# Binding a Thioredoxin-like Domain, Side Chain by Side Chain

A tryptophan sits between two tyrosines in a loop of our target, a thioredoxin-like fold domain-containing protein from Eubacteriales. What should a 90-residue minibinder offer such a surface? Nothing here has been made or tested: structures and outcomes alike are computed.

Target: MKEILMMKLESCPYCHQALDMMEELKREQPEYKNIPVKMVNEDEDTELSESLDYWYVPTFYVDGKKLHEGVPTKEKIKKVFEGALKE

Starting binder: GNSFIMMELMKSKEFQKDLREAFNEKGLNGVKITAVILAEMAKGKSAEEAIEKLREKVKDEEFREKARKAFLEVFEKHAKEEEALLAEEQ

Predicted starting complex, target first:
């Protein structure tokens, strides 16, 4: 089980949509609740935000690999969770 | 005629923060977009030219147009505030 890194900011409506989808998925499949998610606000770690190769938000990394970038759907977010469960 | 205003805004942490938030509101990496645009404008490029530099990374033209509109809104707000401050200091 690998840690998910989520790059976000409070002003981003797509980031809020992704967070809602994540909570929904956790209610439907409780095993997703065990996946560690590190949420980084761009304003709080601009050095990290500049160093990573993403241009749209939200963006999700697992084990250094970008699994999602941009406008979310519940299916895409589910794939991020499944990616973190994969070994 | 706004070289002075532009230089003051480029030094303003509040202006830079508002830009990052406005770009993020449009679904973009606010930190990277702001850094690119301001760096190009410091070289004398227009906002349009600076946004065109993003083409290879932000390939969707709709999102580049969103960035242009977001910049103009934040710039106009802050430039107006700077002009008001200059008028009060007379």
């Amino acid at each position: 089980m690998k840690e998910i890194l989520m790059m976000k900011l409070e002003s981003c409506p797509y980031c809020h949509q992704a967070l809602d989808m994540m909570e929904e998925l956790k209610r439907e499949q409780p095993e997703y609740k065990n996946i560690p998610v590190k949420m980084v606000n761009e304003d709080e770690d601009t050095e990290l935000s500049e160093s990573l190769d993403y241009w749209y938000v939200p963006t999700f990394y697992v084990d250094g690999k970008k699994l999602h970038e941009g406008v979310p759907t519940k299916e895409k977010i589910k794939k991020v969770f499944e990616g973190a469960l994969k070994e | 005629g706004n070289s002075f205003i532009m230089m003051e805004l480029m030094k303003s942490k509040e202006f830079q923060k508002d830009l990052r938030e406005a770009f993020n509101e449009k679904g973009l990496n606010g930190v990277k977009i702001t850094a690119v645009i301001l760096a190009e404008m410091a070289k004398g490029k227009s906002a349009e030219e600076a946004i065109e530099k993003l083409r290879e990374k932000v390939k969707d033209e709709e999102f580049r147009e969103k960035a242009r509109k977001a910049f103009l809104e934040v710039f106009e707000k802050h430039a107006k505030e700077e002009e008001a401050l200059l008028a009060e200091e007379q």

The starting binder, our first lead, surrounds target Trp55 with residues from helices 3 and 4 and adjoining loops, while its Leu28, Val58 and Phe63 meet target Tyr56. Every change below is made to the binder, always starting from the current lead.

## The aromatic loop and its neighbours

After Phe63→Glu and Lys66→Arg, how well should this design bind?

Prediction: Probably less well than before. In helix 5, Phe63 rests against target Tyr56, while Lys66 only grazes target Tyr14. The variant cannot be placed reliably, but trading an aromatic contact for a charge is a plausible cost.

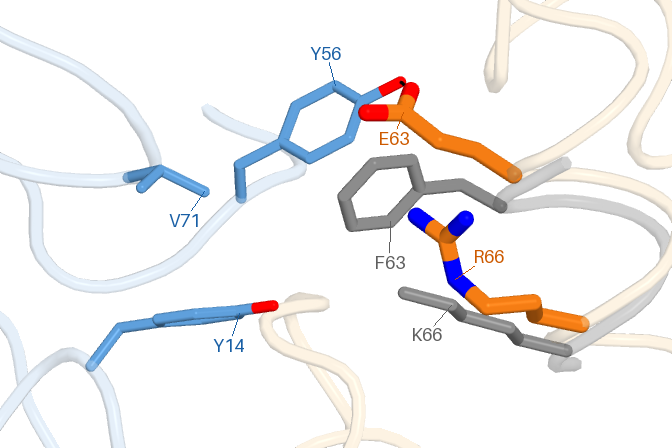
Phe63→Glu and Lys66→Arg, with old side chains gray, new ones orange, and target Tyr14, Tyr56 and Val71 blue. In every panel, a dashed line is a polar contact in that particular model; only those that persist from model to model count as bonds in the text.

Do Asn29→Ser and Val31→Asn do anything to binding at all?

Prediction: Yes, they strengthen it greatly. Loop residue 29 gives up hydrogen bonds to target Ser49 and Tyr54 and bonds to target Glu42, keeping its backbone pairing with target Trp55. In helix 3, Val31 leans on target Thr46, Ser49 and Glu50, whereas Asn31 bonds to target Asp43 and, through its backbone, to Glu42. Compact hydrogen-bond donors seem to suit this acidic pair. This design becomes the current lead.

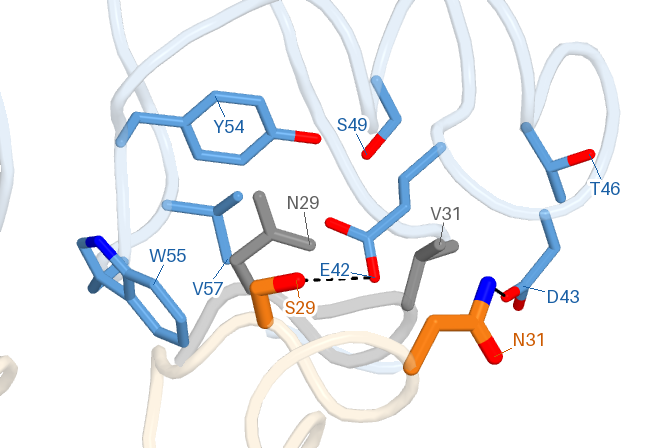
Asn29→Ser and Val31→Asn, with target Glu42, Asp43 and Trp55.

As we decide what to keep, should the design with Asn24→His and Asn31→Val bind worse than the current lead?

Prediction: Yes, worse. His24, in helix 2, stays against target Leu9 and adds a hydrogen bond to target Glu42. Val31, however, has no polar side chain for target Asp43, and that loss may outweigh the gain.

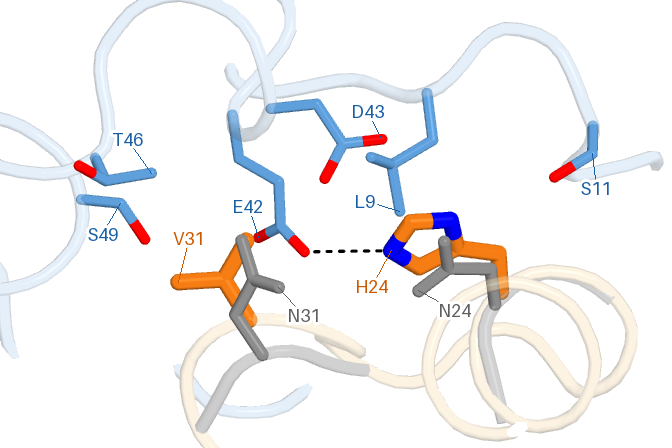
Asn24→His and Asn31→Val, with target Leu9, Glu42 and Asp43.

Where should the design with Glu25→Leu and Gly30→Lys rank in binding?

Prediction: Below the current lead. Position 25 remains peripheral, while Lys30 reaches target Leu9 and forms a salt bridge with target Asp43. Elsewhere, binder Asp60 loses its backbone bond to target Tyr56, and binder Phe63 leaves target Tyr14 and Val71. Accommodating lysine may shift the whole fit.

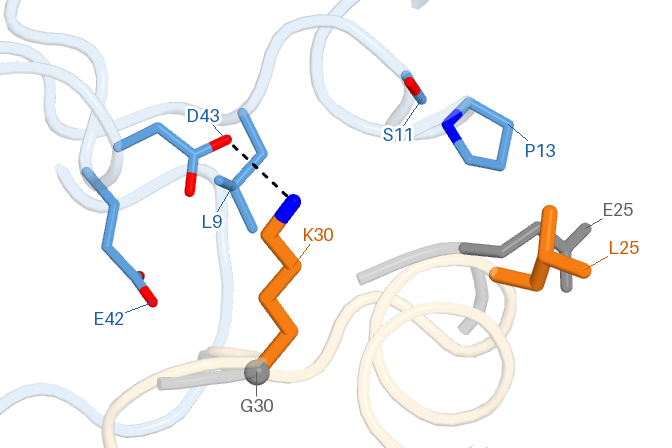
Gly30→Lys and Glu25→Leu, with target Leu9, Pro13 and Asp43.

Do Lys32→Arg and Val58→Ile make this a weaker binder?

Prediction: Yes, much weaker. Lys32, in helix 3, bonds to the backbone of target Ser49, Leu52 and Tyr54. Arginine exchanges Ser49 for Glu50 and adds a salt bridge to target Asp53. Loop residue 58 still touches target Tyr56, though binder Asp60 loses its backbone bond there. These contacts hardly explain so large a drop.

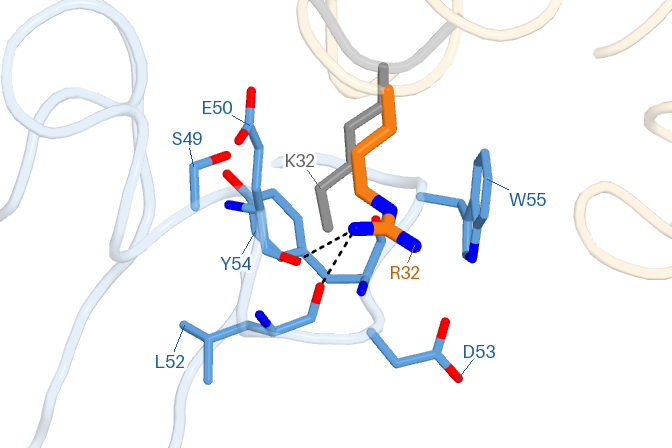
Lys32→Arg, with target Ser49, Glu50, Asp53 and Trp55.

How would you characterise the outcome of Leu28→Pro and Asn31→Gly?

Prediction: Severely impaired binding. In the lead, Leu28 lies against target Tyr56 and Asn31 engages the acidic pair; the variant finds no dependable position. Proline restricts a loop and glycine loosens a helix, so either could distort this segment.

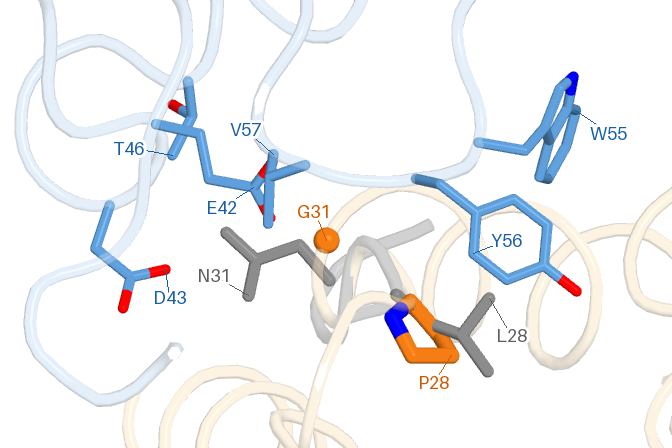
Leu28→Pro and Asn31→Gly, with target Glu42, Asp43 and Tyr56.

## The flanks at target Tyr56 and Leu9

After Asp60→Leu and Phe63→Ala, how well should the binder hold on?

Prediction: Probably less well than the lead. Loop residue 60 loses its backbone hydrogen bond to target Tyr56. Ala63 still meets that tyrosine but no longer reaches target Tyr14 or Val71, suggesting that a methyl group covers too little of this patch.

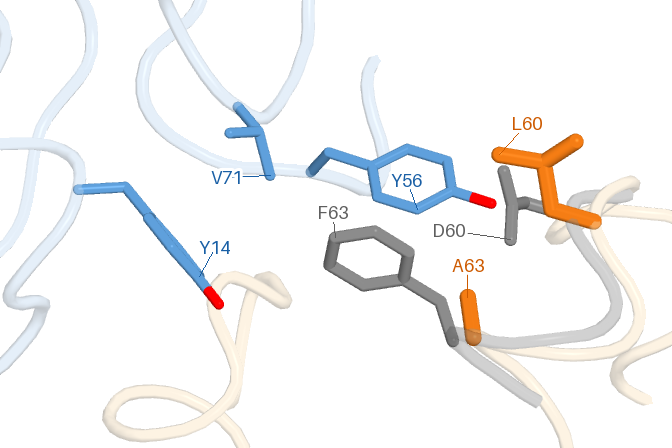
Phe63→Ala and Asp60→Leu, with target Tyr14, Tyr56 and Val71.

Do Asn24→Met and Glu25→Asn affect binding at all?

Prediction: Yes, they weaken it. Met24 extends beyond target Leu9 to Ser11 and Cys12, while Asn25 only skims the surface. Meanwhile, binder Val58 moves from target Tyr56 to Trp55, and binder Phe63 leaves target Tyr14. With gains and losses mixed, the cause is unclear.

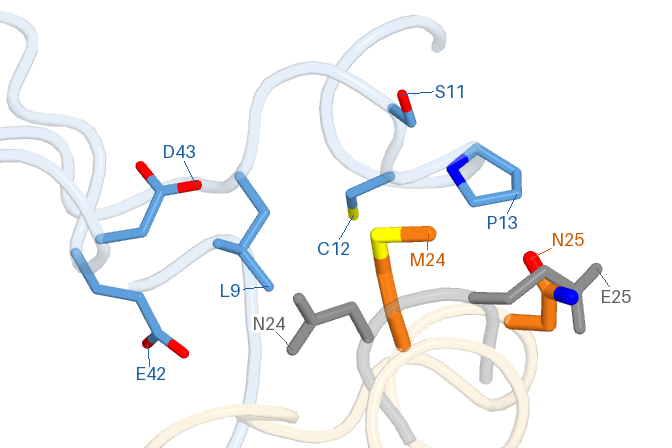
Asn24→Met and Glu25→Asn, with target Leu9, Ser11 and Cys12.

## The backbone around target Trp55

Should we expect the design with Ser29→Lys and Lys32→Tyr to bind worse than the current lead?

Prediction: Yes, far worse. No trustworthy complex emerges. Lysine may be too long for the space Ser29 occupies between target Glu42 and Trp55, and tyrosine is unlikely to reproduce the bonds Lys32 makes to the target backbone.

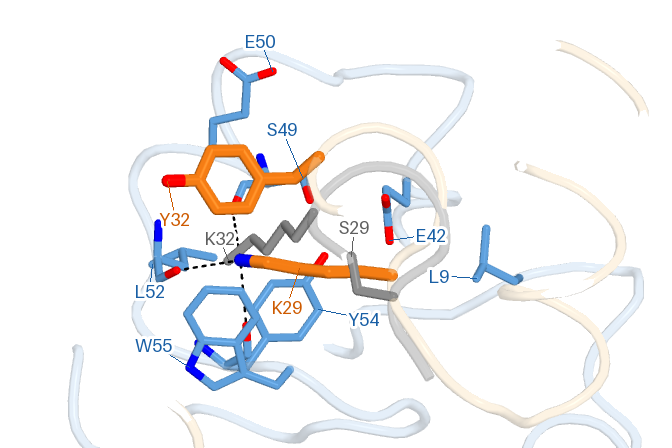
Ser29→Lys and Lys32→Tyr, with target Glu42, Tyr54 and Trp55.

How should the design with Leu28→Val and Ser29→Lys rank in binding?

Prediction: Far below the current lead. Its placement is again uncertain. Valine may fall short of target Tyr56, which Leu28 reaches, and a positive charge near target Glu42 may be no substitute for serine's close fit.

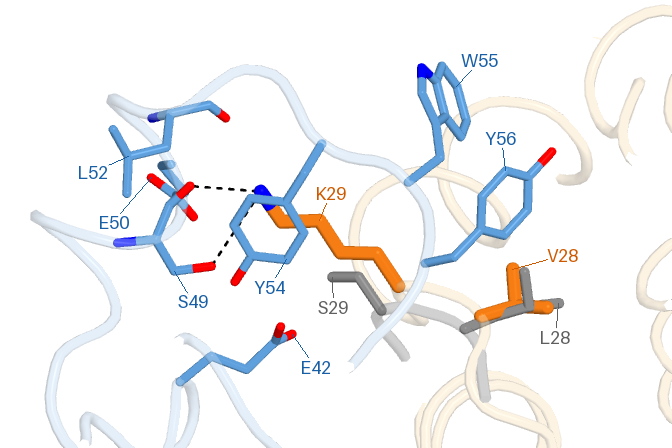
Ser29→Lys and Leu28→Val, with target Glu42, Trp55 and Tyr56.

Do Ser29→Asn and Lys32→Glu weaken this binder?

Prediction: Yes, greatly. There is no reliable arrangement to inspect, but chemistry suggests a reason. Lys32 donates hydrogen bonds to the target's backbone oxygens, which a carboxylate would repel. The bond from Ser29 to target Glu42 may also be lost.

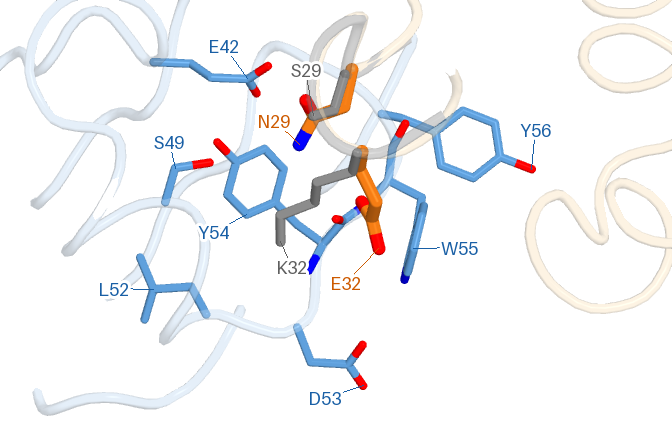
Lys32→Glu and Ser29→Asn, overlaid on the earlier design's pose, with target Glu42, Asp53 and Trp55.

## The acidic pair and its surroundings

How would you describe binding after Ser29→Asn and Asn31→Ile?

Prediction: Impaired. Asn29 bonds to the backbone of target Tyr54 instead of to Glu42. Ile31 touches target Thr46 and Glu50 but gives up the bond to Asp43. Added nonpolar contact apparently fails to repay the lost bonds to the acids.

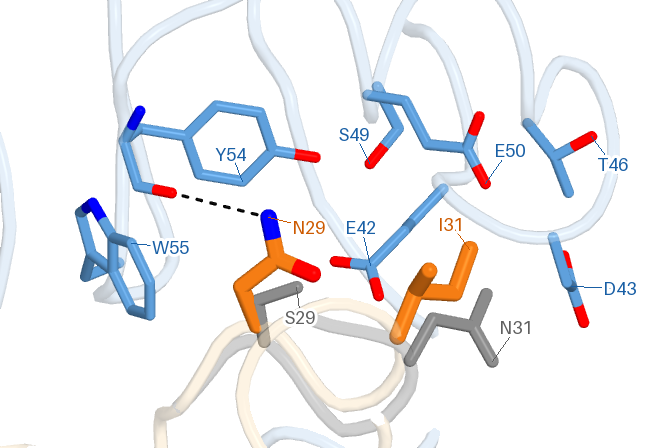
Ser29→Asn and Asn31→Ile, with target Glu42, Asp43 and Tyr54.

After Glu21→Lys and Asn24→Ser, how well should this design bind?

Prediction: Probably better than before. In helix 2, Glu21 has no lasting contact and Lys21 merely brushes target Ser11, while Ser24 keeps the contact with target Leu9. Binder Glu25 now settles against Ser11, and binder Lys57 forms a salt bridge with target Asp53. A more positive binder may suit this acidic site, though the local contacts explain little. This design becomes the current lead.

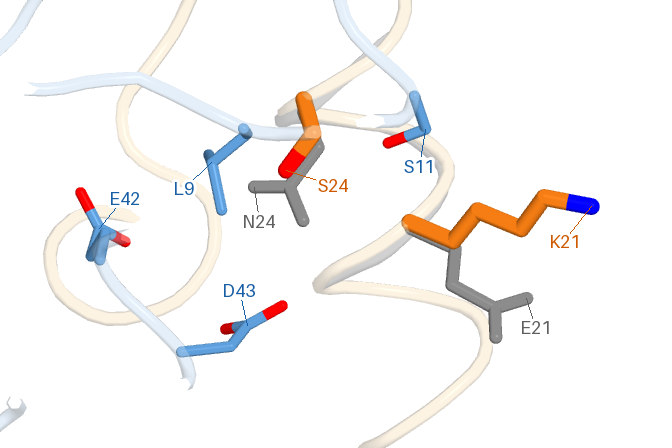
Asn24→Ser and Glu21→Lys, with target Leu9, Ser11, Glu42 and Asp43.

Do Asn31→Arg and Val58→Tyr make any difference to binding?

Prediction: Yes, they weaken it sharply. Arg31 abandons target Asp43 for a salt bridge with Glu50. Tyr58 turns from target Tyr56 to Trp55, and binder Lys57 loses its salt bridge. The larger side chains seem to gain their partners at the expense of more useful ones.

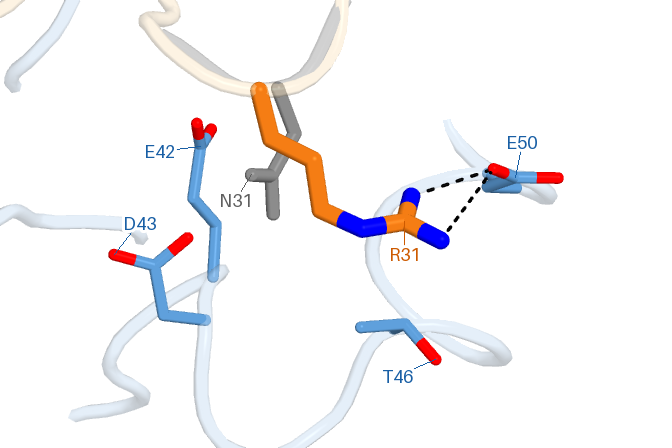
Asn31→Arg, with target Glu42, Asp43, Thr46 and Glu50.

Should Ser29→Asn and Asn31→Ile, now made on this newer lead, leave it binding worse?

Prediction: Yes, worse. Asn29 bonds to target Ser49 and Tyr54 rather than Glu42, and Ile31 makes no hydrogen bond to either acid. As on the earlier lead, binder Lys32 also loses its bond to the backbone of target Ser49, so the disturbance appears to spread.

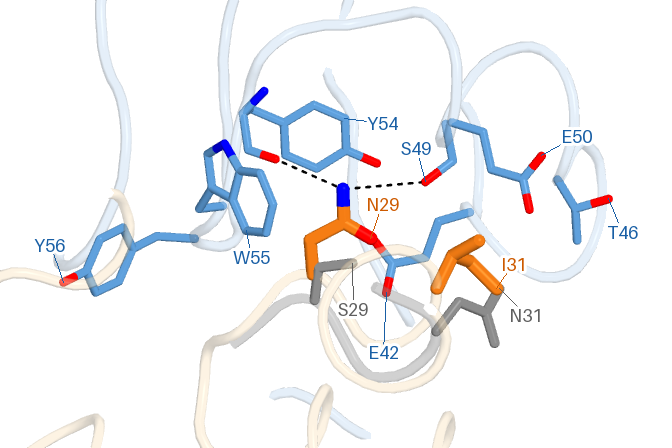
Ser29→Asn and Asn31→Ile, with target Glu42, Ser49 and Tyr54.

Where does the design with Ser29→Tyr and Asp60→Ser rank in binding?

Prediction: Far below the current lead. It settles into no convincing position. A ring probably crowds the space Ser29 fills beside target Glu42, although replacing Asp60, whose backbone bonds to target Tyr56, may contribute.

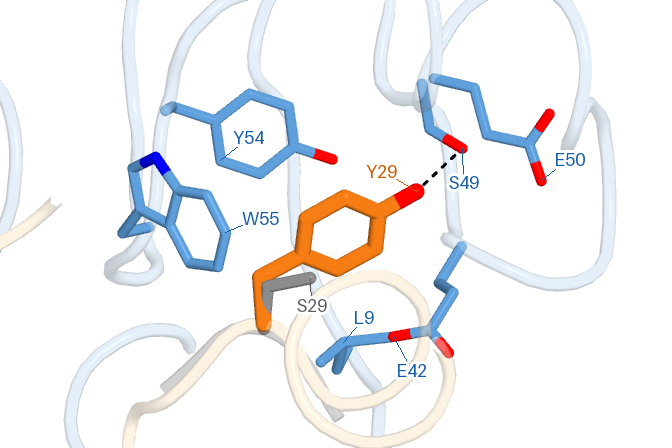
Ser29→Tyr, with target Glu42, Tyr54 and Trp55.

Do Ser24→Asp and Lys57→Arg make this a weaker binder?

Prediction: Yes, weaker. Asp24 still touches target Leu9 but brings negative charge near target Glu42 and Asp43, where repulsion is likely. In helix 4, Arg57 stays against target Trp55 but lacks lysine's salt bridge to Asp53.

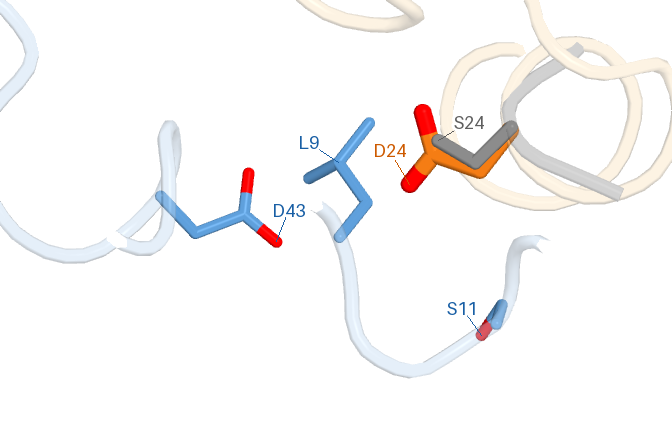
Ser24→Asp, with target Leu9, Ser11 and Asp43.

How would you characterise the outcome of Lys32→Gly and Phe63→Asn?

Prediction: Severely impaired binding. Gly32 loses lysine's bonds to the target backbone and scarcely reaches target Trp55. Asn63 keeps target Tyr56 but loses Val71. New hydrogen bonds from binder Asn31 apparently cannot compensate.

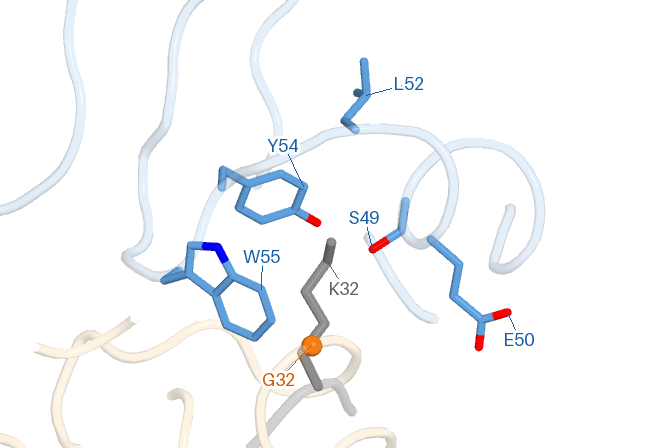
Lys32→Gly, with target Ser49, Leu52, Tyr54 and Trp55.

## The whole interface

The best design carries Glu21→Lys, Asn24→Ser, Asn29→Ser and Val31→Asn. It is predicted to bind far better than the start, with a confidently modelled interface.

Final binder: GNSFIMMELMKSKEFQKDLRKAFSEKGLSGNKITAVILAEMAKGKSAEEAIEKLREKVKDEEFREKARKAFLEVFEKHAKEEEALLAEEQ

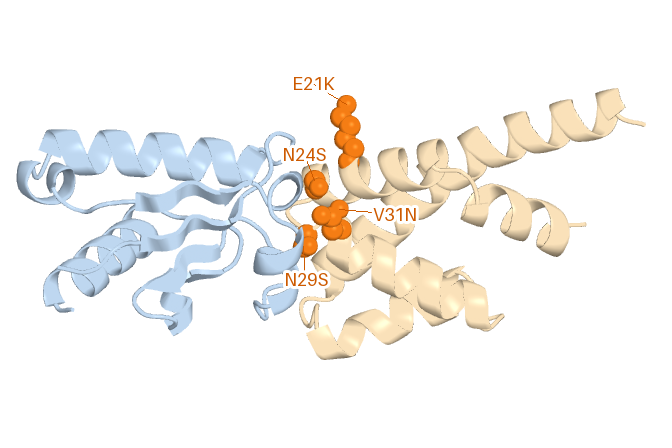
The final complex, with the target pale blue, the binder pale orange, and side chains that differ from the start as orange spheres.

So what does this target want? Because the changes come in pairs, each position's role is an inference. The predictions favor compact hydrogen-bond donors, Ser29 and Asn31, facing target Glu42 and Asp43, and Lys32 bonding to the target backbone while lying against Trp55. Binder Gly27 and Ser29 pair backbone to backbone with target Val57 and Trp55.

Around that polar centre, the favored design covers target Trp55 with Ile33, Val36 and Lys57, and target Tyr56 with the nonpolar Leu28, Val58 and Phe63. At the binder's edge, the predictions prefer Lys21 together with a small, neutral Ser24.

They argue against bulk at binder position 29, nonpolar or long side chains at 31, an acid at 24, and removing the ring at 63. Every design that replaces Lys32 fares far worse, even with arginine, and a new salt bridge is no guarantee of better predicted binding.